# Shaping a nanobody against PTS subunit IIA

The target is subunit IIA of a PTS sugar transporter from Lactobacillales, part of a bacterial system that couples sugar uptake to phosphorylation.

Target sequence: MDIRDLLLKNVMIMDLKGTTKEAVIDEMVAKYHAEGIVTDADEYRNDILKRESESTTGIGEGIAMPHAKDSAVTRATVLFAKSTKGVDFNALDGQPVHLFFMIAAPEGANNEHLAALAALSSTFDQ

The starting binder is a nanobody of 113 residues: QVQLQESGGGLVQAGGSLRLSCAASGNIFFSFAMGWYRQAPGKEREFVAAITRRQYTKYADSVKGRFTISRDNAKNTVYLQMNSLKPEDTAVYYCASILDFYWGQGTQVTVSS

Computed backbone of the complex, before any changes:
């Protein structure tokens, strides 16, 4: 599965308005909900925040990949979002995060979830 | 398919040291940012340490100054040097990419008083 297959133009936010971790997660989940990718925004938001509470998905170099599998997700999708100002995401390298890839997968879709991670890996590997 | 293999656990007396290893094979993405997690009986899984491919590190407060995470990108291997071990460090230790929910069998670390 290619990252281009997972990135839909309608699932992009080119200018995030939130300035906090929770606010940008809310914006991204709201976009997923508006596009019909996520059918229960509150449930999905809680799953994303639960995963973030275990450890940050701010993996360094200005990138974060918030993610959760959830029964409210209708199909595997990657949402791209950009913050010009940057957001404190408690990233592993201590830098603000500017580029977000929110990875959504239906419950039980382990192969699709792993495929999304693999596609993103190919994008960032030089 | 990514495979993660933890090793180096065992029984050690309080104050002692262990070095855990994690060999990763398959998709290079899983080595982008790697971490160690642990789970003690009756507790939720907790974060221990992480390292990015550019060698930035982060530690849980409970292990700062005692544990050191490192990685050898050429060998696709991550290490956890655990010094000054305490009984509360007793747990199964798991290696994962930071973005991976999948857990292998882990390696048992038991610290006796």
């Amino acid at each position: 599965m290619d990252i281009r297959d997972l990135l839909l133009k309608n699932v992009m936010i080119m200018d995030l308005k939130g300035t906090t971790k929770e606010a940008v997660i809310d914006e991204m989940v709201a976009k997923y909900h508006a596009e019909g990718i996520v059918t229960d925004a509150d449930e999905y938001r809680n799953d994303i925040l639960k995963r973030e509470s275990e450890s940050t998905t701010g993996i360094g170099e200005g990138i974060a990949m918030p993610h959760a599998k959830d029964s409210a997700v209708t199909r595997a999708t990657v949402l791209f979002a950009k913050s010009t100002k940057g957001v404190d995401f408690n990233a592993l390298d201590g830098q603000p995060v500017h580029l977000f890839f929110m990875i959504a997968a239906p419950e039980g879709a382990n192969n699709e979830h792993l495929a999304a991670l693999a596609a993103l890996s190919s994008t960032f590997d030089q | 398919q990514v495979q993660l293999q933890e090793s180096g656990g065992g029984l050690v007396q309080a104050g002692g040291s262990l070095r855990l290893s994690c060999a990763a094979s398959g998709n290079i993405f899983f080595s982008f940012a790697m971490g160690w997690y642990r789970q003690a009986p009756g507790k939720e899984r907790e974060f221990v340490a992480a390292i990015t491919r550019r060698q930035y590190t982060k530690y849980a407060d409970s292990v700062k100054g005692r544990f050191t995470i490192s990685r050898d990108n050429a060998k696709n291997t991550v290490y956890l040097q655990m010094n000054s071990l305490k009984p509360e460090d007793t747990a199964v230790y798991y290696c994962a990419s930071i973005l991976d929910f999948y857990w292998g069998q882990g390696t048992q670390v038991t610290v006796s008083s």

Numbering runs sequentially along each chain, not by an antibody scheme. The target site combines a helical stretch from N111 to S122, helical R51 and E54, a strand bearing H67, and loops carrying I59, E61, M65 and N90 to D93. All structures and effects described here are computed, not measured.

Each step is compared with the reference, the best design so far, and its substitutions carry forward only if it improves on that reference.

## CDR2 and the target's E61 loop

Step 1 makes A33R/R53S, and this binder is predicted to underperform the reference by a wide margin. In the reference, A33 packs on target I59 and R53 forms a salt bridge with target E61. The variant has no reliable pose to inspect, though a long, charged arginine may fit poorly where alanine meets a hydrophobic neighbour.

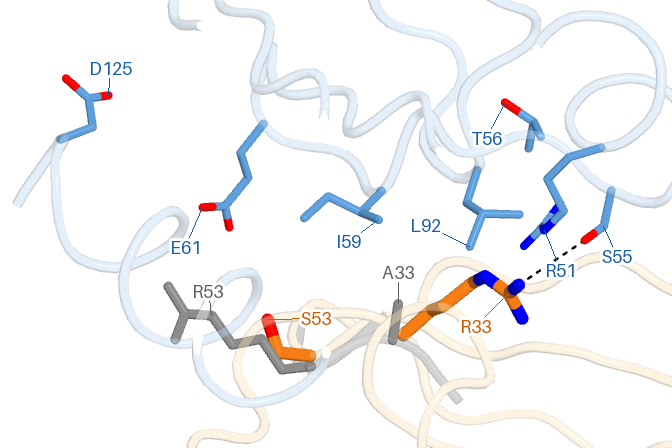
A33R/R53S near target I59, E61 and L92, with old side chains gray, new ones orange and target residues blue. The close-ups each come from a single predicted structure, whose polar contacts are dashed; the text follows the consensus of the predictions, so the two can differ.

With R53E/Y56H in step 2, the modelled binder holds the target about as firmly. Position 53 gives up its salt bridge, while H56 rests on target D93 as tyrosine did. The pose shifts, and binder F101 gains target A115. Even charge reversal at 53 is tolerated here, suggesting that the bridge is dispensable.

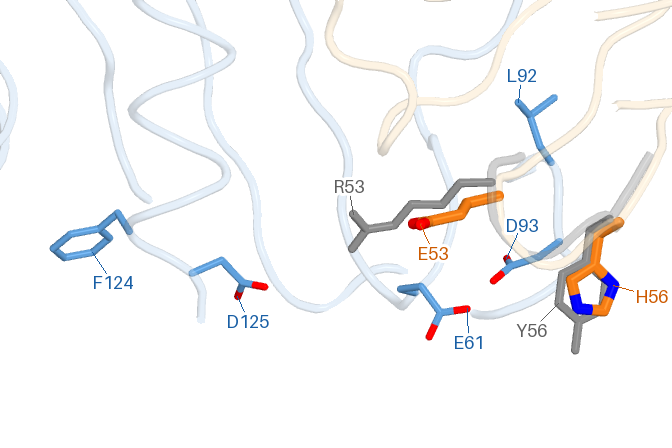
R53E/Y56H near target E61, L92 and D93.

Incorporating F29I/R53K in step 3 leaves predicted affinity essentially unchanged. Position 29 leaves target L117, and lysine, despite its charge, does not keep the bridge to target E61. New packing of binder I28 on target A119 may compensate.

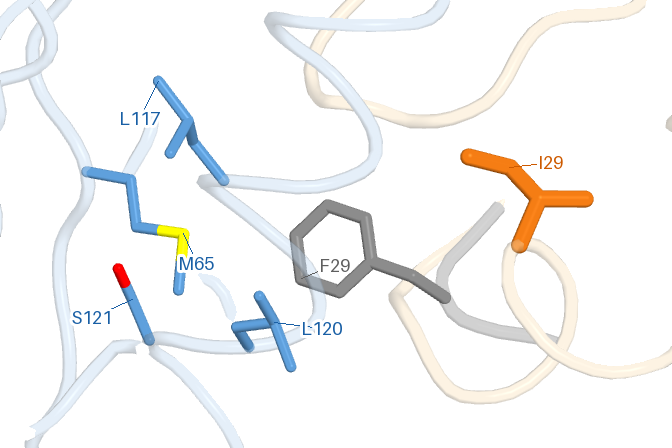
F29I near target M65, L117 and S121.

Given R53F/D100S in step 4, the variant is expected to fall short of the reference. The bridge to target E61 goes again, and S100 only grazes target R51 and H67, where aspartate had no stable partner. Since losing that bridge is tolerated elsewhere, these contacts do not explain the decline.

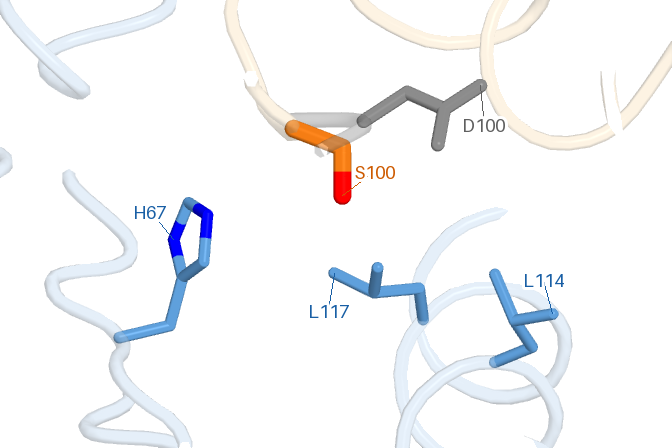
D100S near target H67, L114 and L117.

## CDR1 and its neighbouring loops

Step 5 makes F30Y/T57S, and this binder is predicted to outbind the reference. Neither residue at 30 contacts the target consistently, and binder position 57 just brushes target L92 before and after. The gains lie in CDR3: F101 packs on target I103 and makes a backbone hydrogen bond to target N111, against which binder Y102 also settles. The effect looks indirect, and both substitutions carry forward.

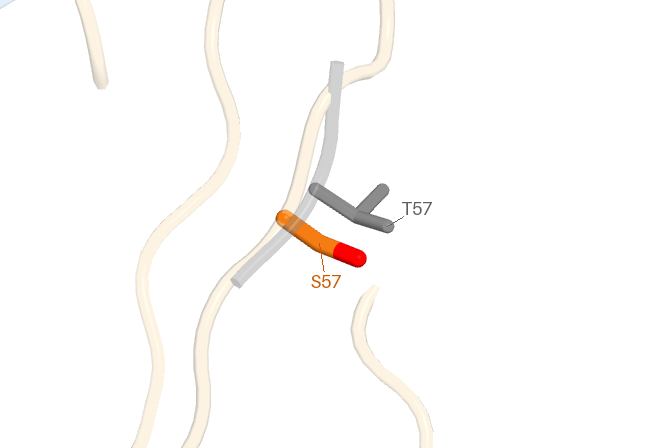
T57S, with no target residue close enough to draw.

With I28S/S31L/R54K in step 6, the modelled binder holds the target more firmly. S28 now grazes target D125, position 31 still lacks a steady partner, and K54 lies against target E61 as arginine did. In a shifted pose, binder F29 gains target L117 and S121, and binder F32 gains target E61. This aromatic packing may outweigh lost hydrogen bonds to target A91 and R51. All three substitutions are kept.

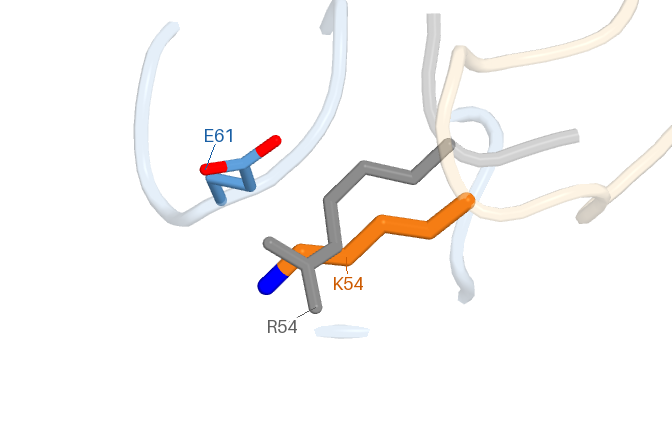
R54K beside target E61.

Incorporating F29S/A33L in step 7 lowers predicted affinity. F29 covers target M65, L117, S121 and F124 in the reference, whereas serine merely skims target A119. L33 meets target I59 more lightly than alanine does. The pose moves, and new helix contacts from binder Y30 and F32 apparently cannot repay the losses.

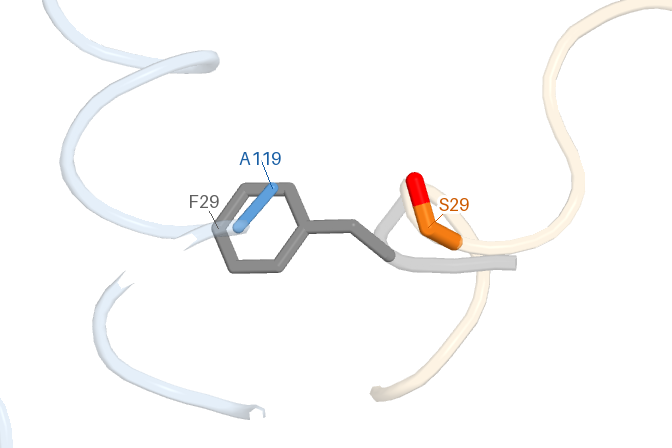
F29S near target A119, with the old binder laid onto the new pose.

Given A33L/I98G in step 8, the variant is expected to surpass the reference. L33 again only brushes target I59 and L92, while G98 trades isoleucine's packing on target M65 for a slight touch on target A115. As the pose shifts, binder F29 leaves target L117 and S121, but Y30 gains target A115 and A119, and F32 gains target A118. Removing a side chain may let the loops reseat on the helix. A33L also appears in step 7, so its value seems to depend on context. This pair joins the reference.

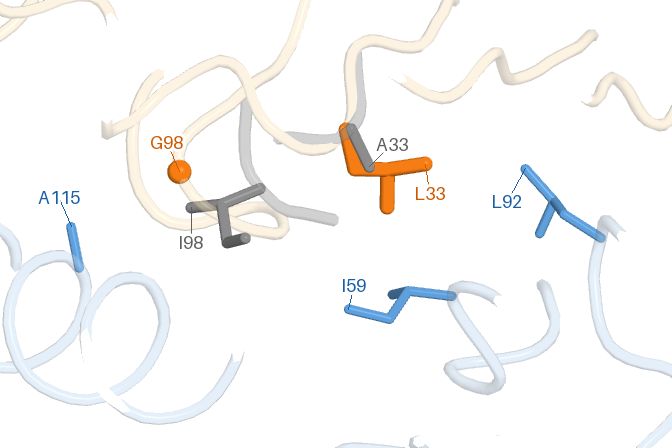
A33L/I98G near target I59, L92 and A115, with the old binder laid onto the new pose.

## CDR1 and CDR3 along the target helix

Step 9 makes F32I/F101L/Y102F, and this binder is predicted to underperform the reference badly. F32 spans target I59, M65, A118, A119 and S122, whereas isoleucine reaches only I59 and E61. F101 packs on target H67, N111, L114 and A115, whereas leucine finds only M65. F102 keeps target A115 but loses E112. The pose shifts and binder R45 loses its salt bridge to target E54. Smaller aliphatic groups probably cannot cover what the flat rings cover.

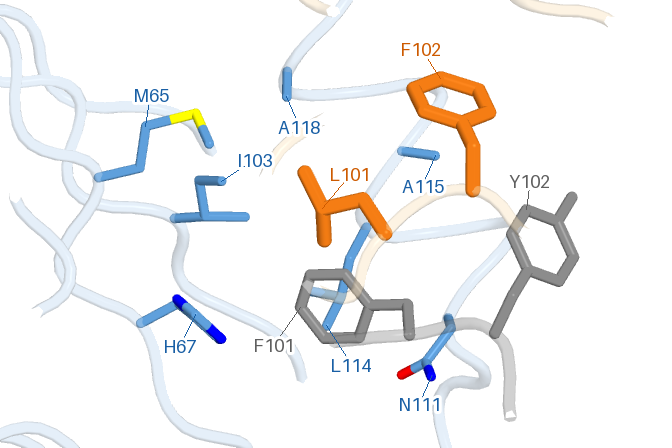
F101L/Y102F near target M65, H67, N111 and A115.

With Y30S/L99S in step 10, the modelled binder holds the target far less firmly. Position 30 loses target A115, A116 and A119. Position 99 exchanges packing on target M65, H67 and A118 for a hydrogen bond to target R51, and binder F32 slides off the helix. Small polar side chains seem poor cover for this largely nonpolar surface.

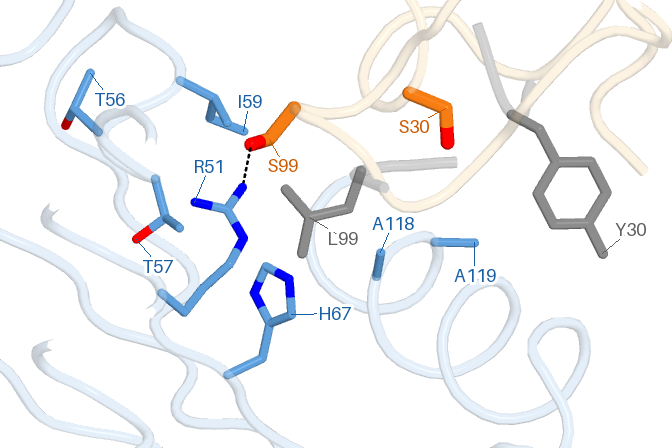
Y30S/L99S near target R51, H67, A118 and A119.

Incorporating S57R/D100I/F101M in step 11 sharply reduces predicted affinity. R57, like serine, hardly reaches target L92. In this reference, D100 forms a salt bridge with target R51 and a hydrogen bond to target H67; isoleucine can make neither and simply rests on R51. M101 keeps much of the ring's packing but loses target N111, including the backbone hydrogen bond. These polar losses plausibly contribute.

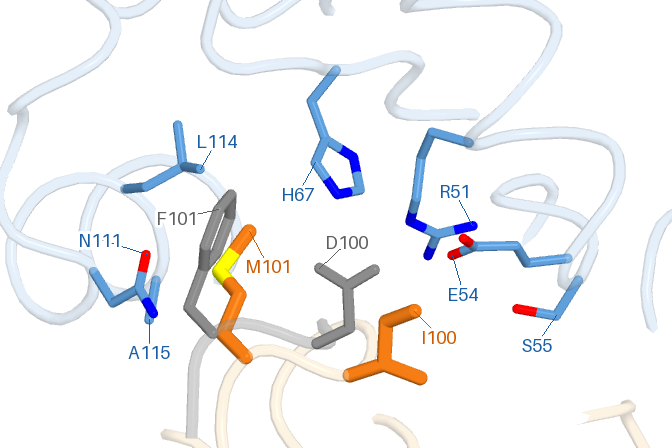
D100I/F101M near target R51, H67, N111 and L114.

Given F32I/Y102F in step 12, the variant is expected to fall short of the reference. I32 stays on the helix but no longer reaches target I59 or M65, while F102 retains tyrosine's partners, target E112 and A115. Binder D100 also comes near the like-charged target E54. The decline is milder than in step 9, which differs only by F101L, pointing to a real contribution from the ring at 101.

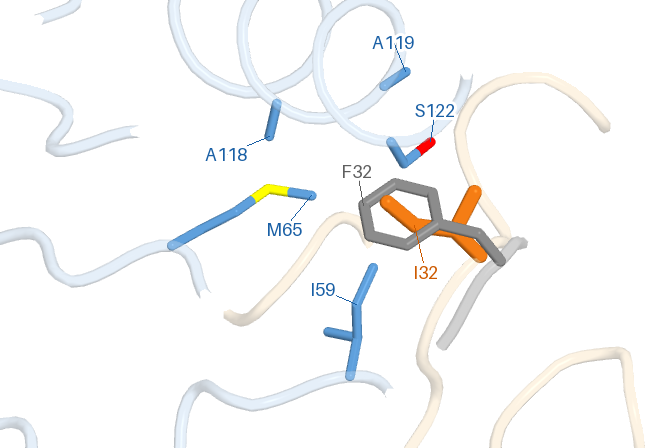
F32I near target I59, M65, A118 and S122.

Step 13 makes F32Y/L33A, and this binder is predicted to underperform the reference greatly. Y32 keeps only target I59, and A33 retains just a faint contact with target L92. The shifted pose puts binder R45 near the similarly positive target R51. The added hydroxyl may fit poorly, but the reversal at 33 could equally be responsible.

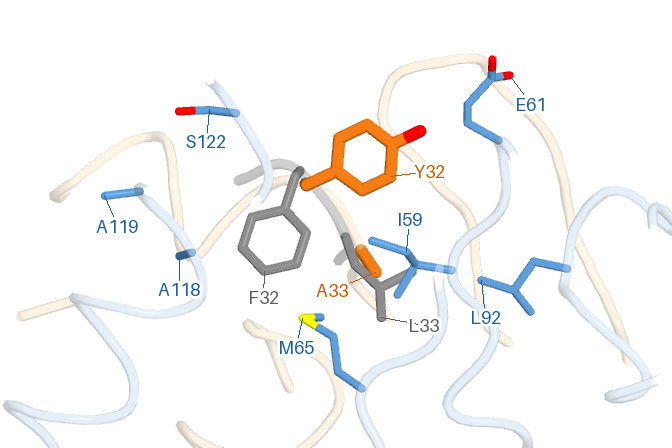
F32Y/L33A near target I59, M65, L92 and A118.

With Y56E/F101I in step 14, the modelled binder holds the target much less firmly. Tyrosine packs on target L92 and D93, whereas glutamate loses L92 and brings negative charge up to D93. I101 keeps the helix but loses target H67 and the hydrogen bond to target N111. Repulsion and reduced packing may both count.

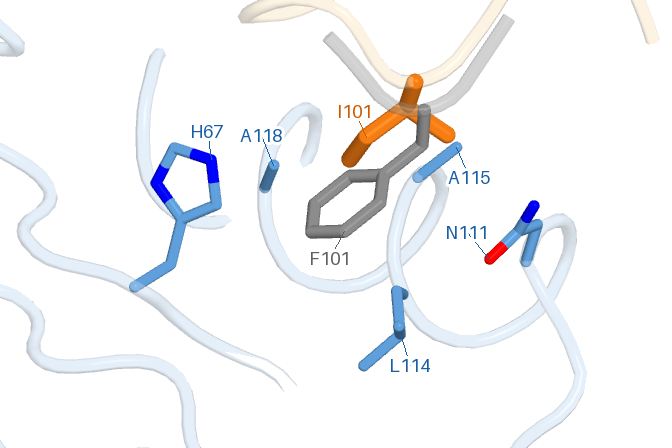
F101I near target H67, N111, L114 and A115.

Incorporating F32I/F101A in step 15 cuts predicted affinity steeply. Both rings that link the helix to neighbouring target surfaces are removed. No trustworthy pose emerges, so lost packing is a likely explanation that the contacts cannot confirm.

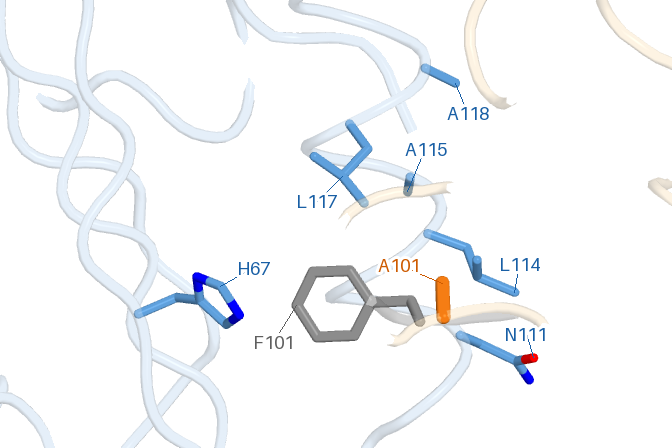
F101A near target H67, N111, L114 and A115.

Given F32I/F101M in step 16, the variant is expected to fall far short of the reference. Both positions leave the helix, I32 for target I59 and E61, and M101 for target M65. Binder R45 again loses target E54. Methionine, though hydrophobic and flexible, seems unable to hold the pose alongside I32.

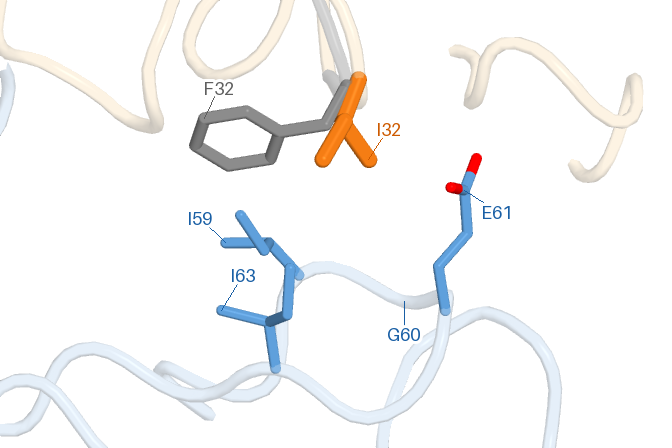
F32I near target I59, E61 and I63, with the old binder laid onto the new pose.

## CDR2 beside the target's N90 and L92

Step 17 makes T52M/K58H, and this binder is predicted to underperform the reference. Position 52 moves from target L92 to I59. H58 keeps target L92 but loses lysine's packing and hydrogen bond with target N90, perhaps because histidine has less reach.

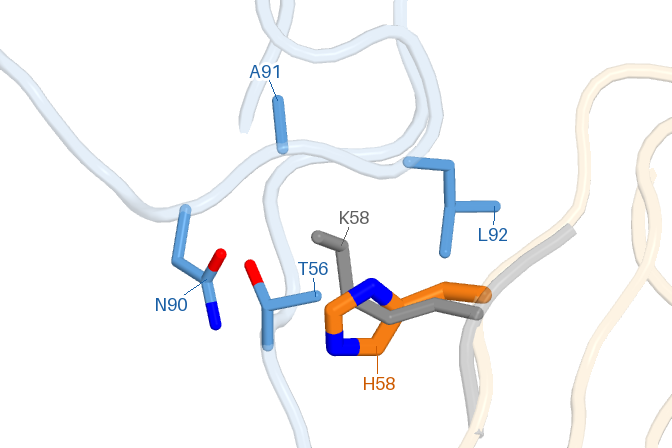
K58H near target N90, A91 and L92.

## What the target wants from a binder

The best design comes from step 8 and carries I28S/F30Y/S31L/A33L/R54K/T57S/I98G. It is predicted to bind far better than the start, with a confidently modelled interface.

Final sequence: QVQLQESGGGLVQAGGSLRLSCAASGNSFYLFLMGWYRQAPGKEREFVAAITRKQYSKYADSVKGRFTISRDNAKNTVYLQMNSLKPEDTAVYYCASGLDFYWGQGTQVTVSS

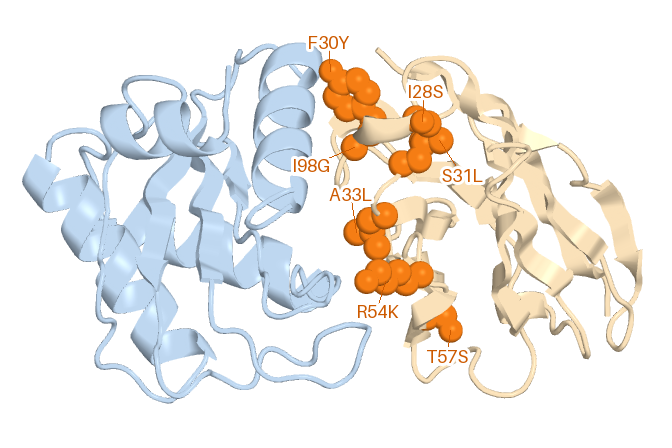
The final complex, with the target pale blue, the binder pale orange and side chains that differ from the start as orange spheres.

The predictions favor broad aromatic cover of the target's alanine-rich helix. That means binder Y30 over target A115 to A119, F32 reaching from the helix to target I59 and M65, and F101 between target H67 and L114. Binder L99 adds hydrophobic packing, and Y102 lies on target E112 and A115.

Around this core, they favor matched polar partners: binder D100 with target R51 and H67, R45 with target E54, K54 with target E61, and K58 with target N90. Binder T52 and Y56 cover target L92.

They disfavor shrinking the side chains at binder positions 30, 32, 99 and 101, removing the charge at 100, or placing an acid beside target D93. Because the substitutions come in groups, these preferences are mostly inferences, best supported for F101.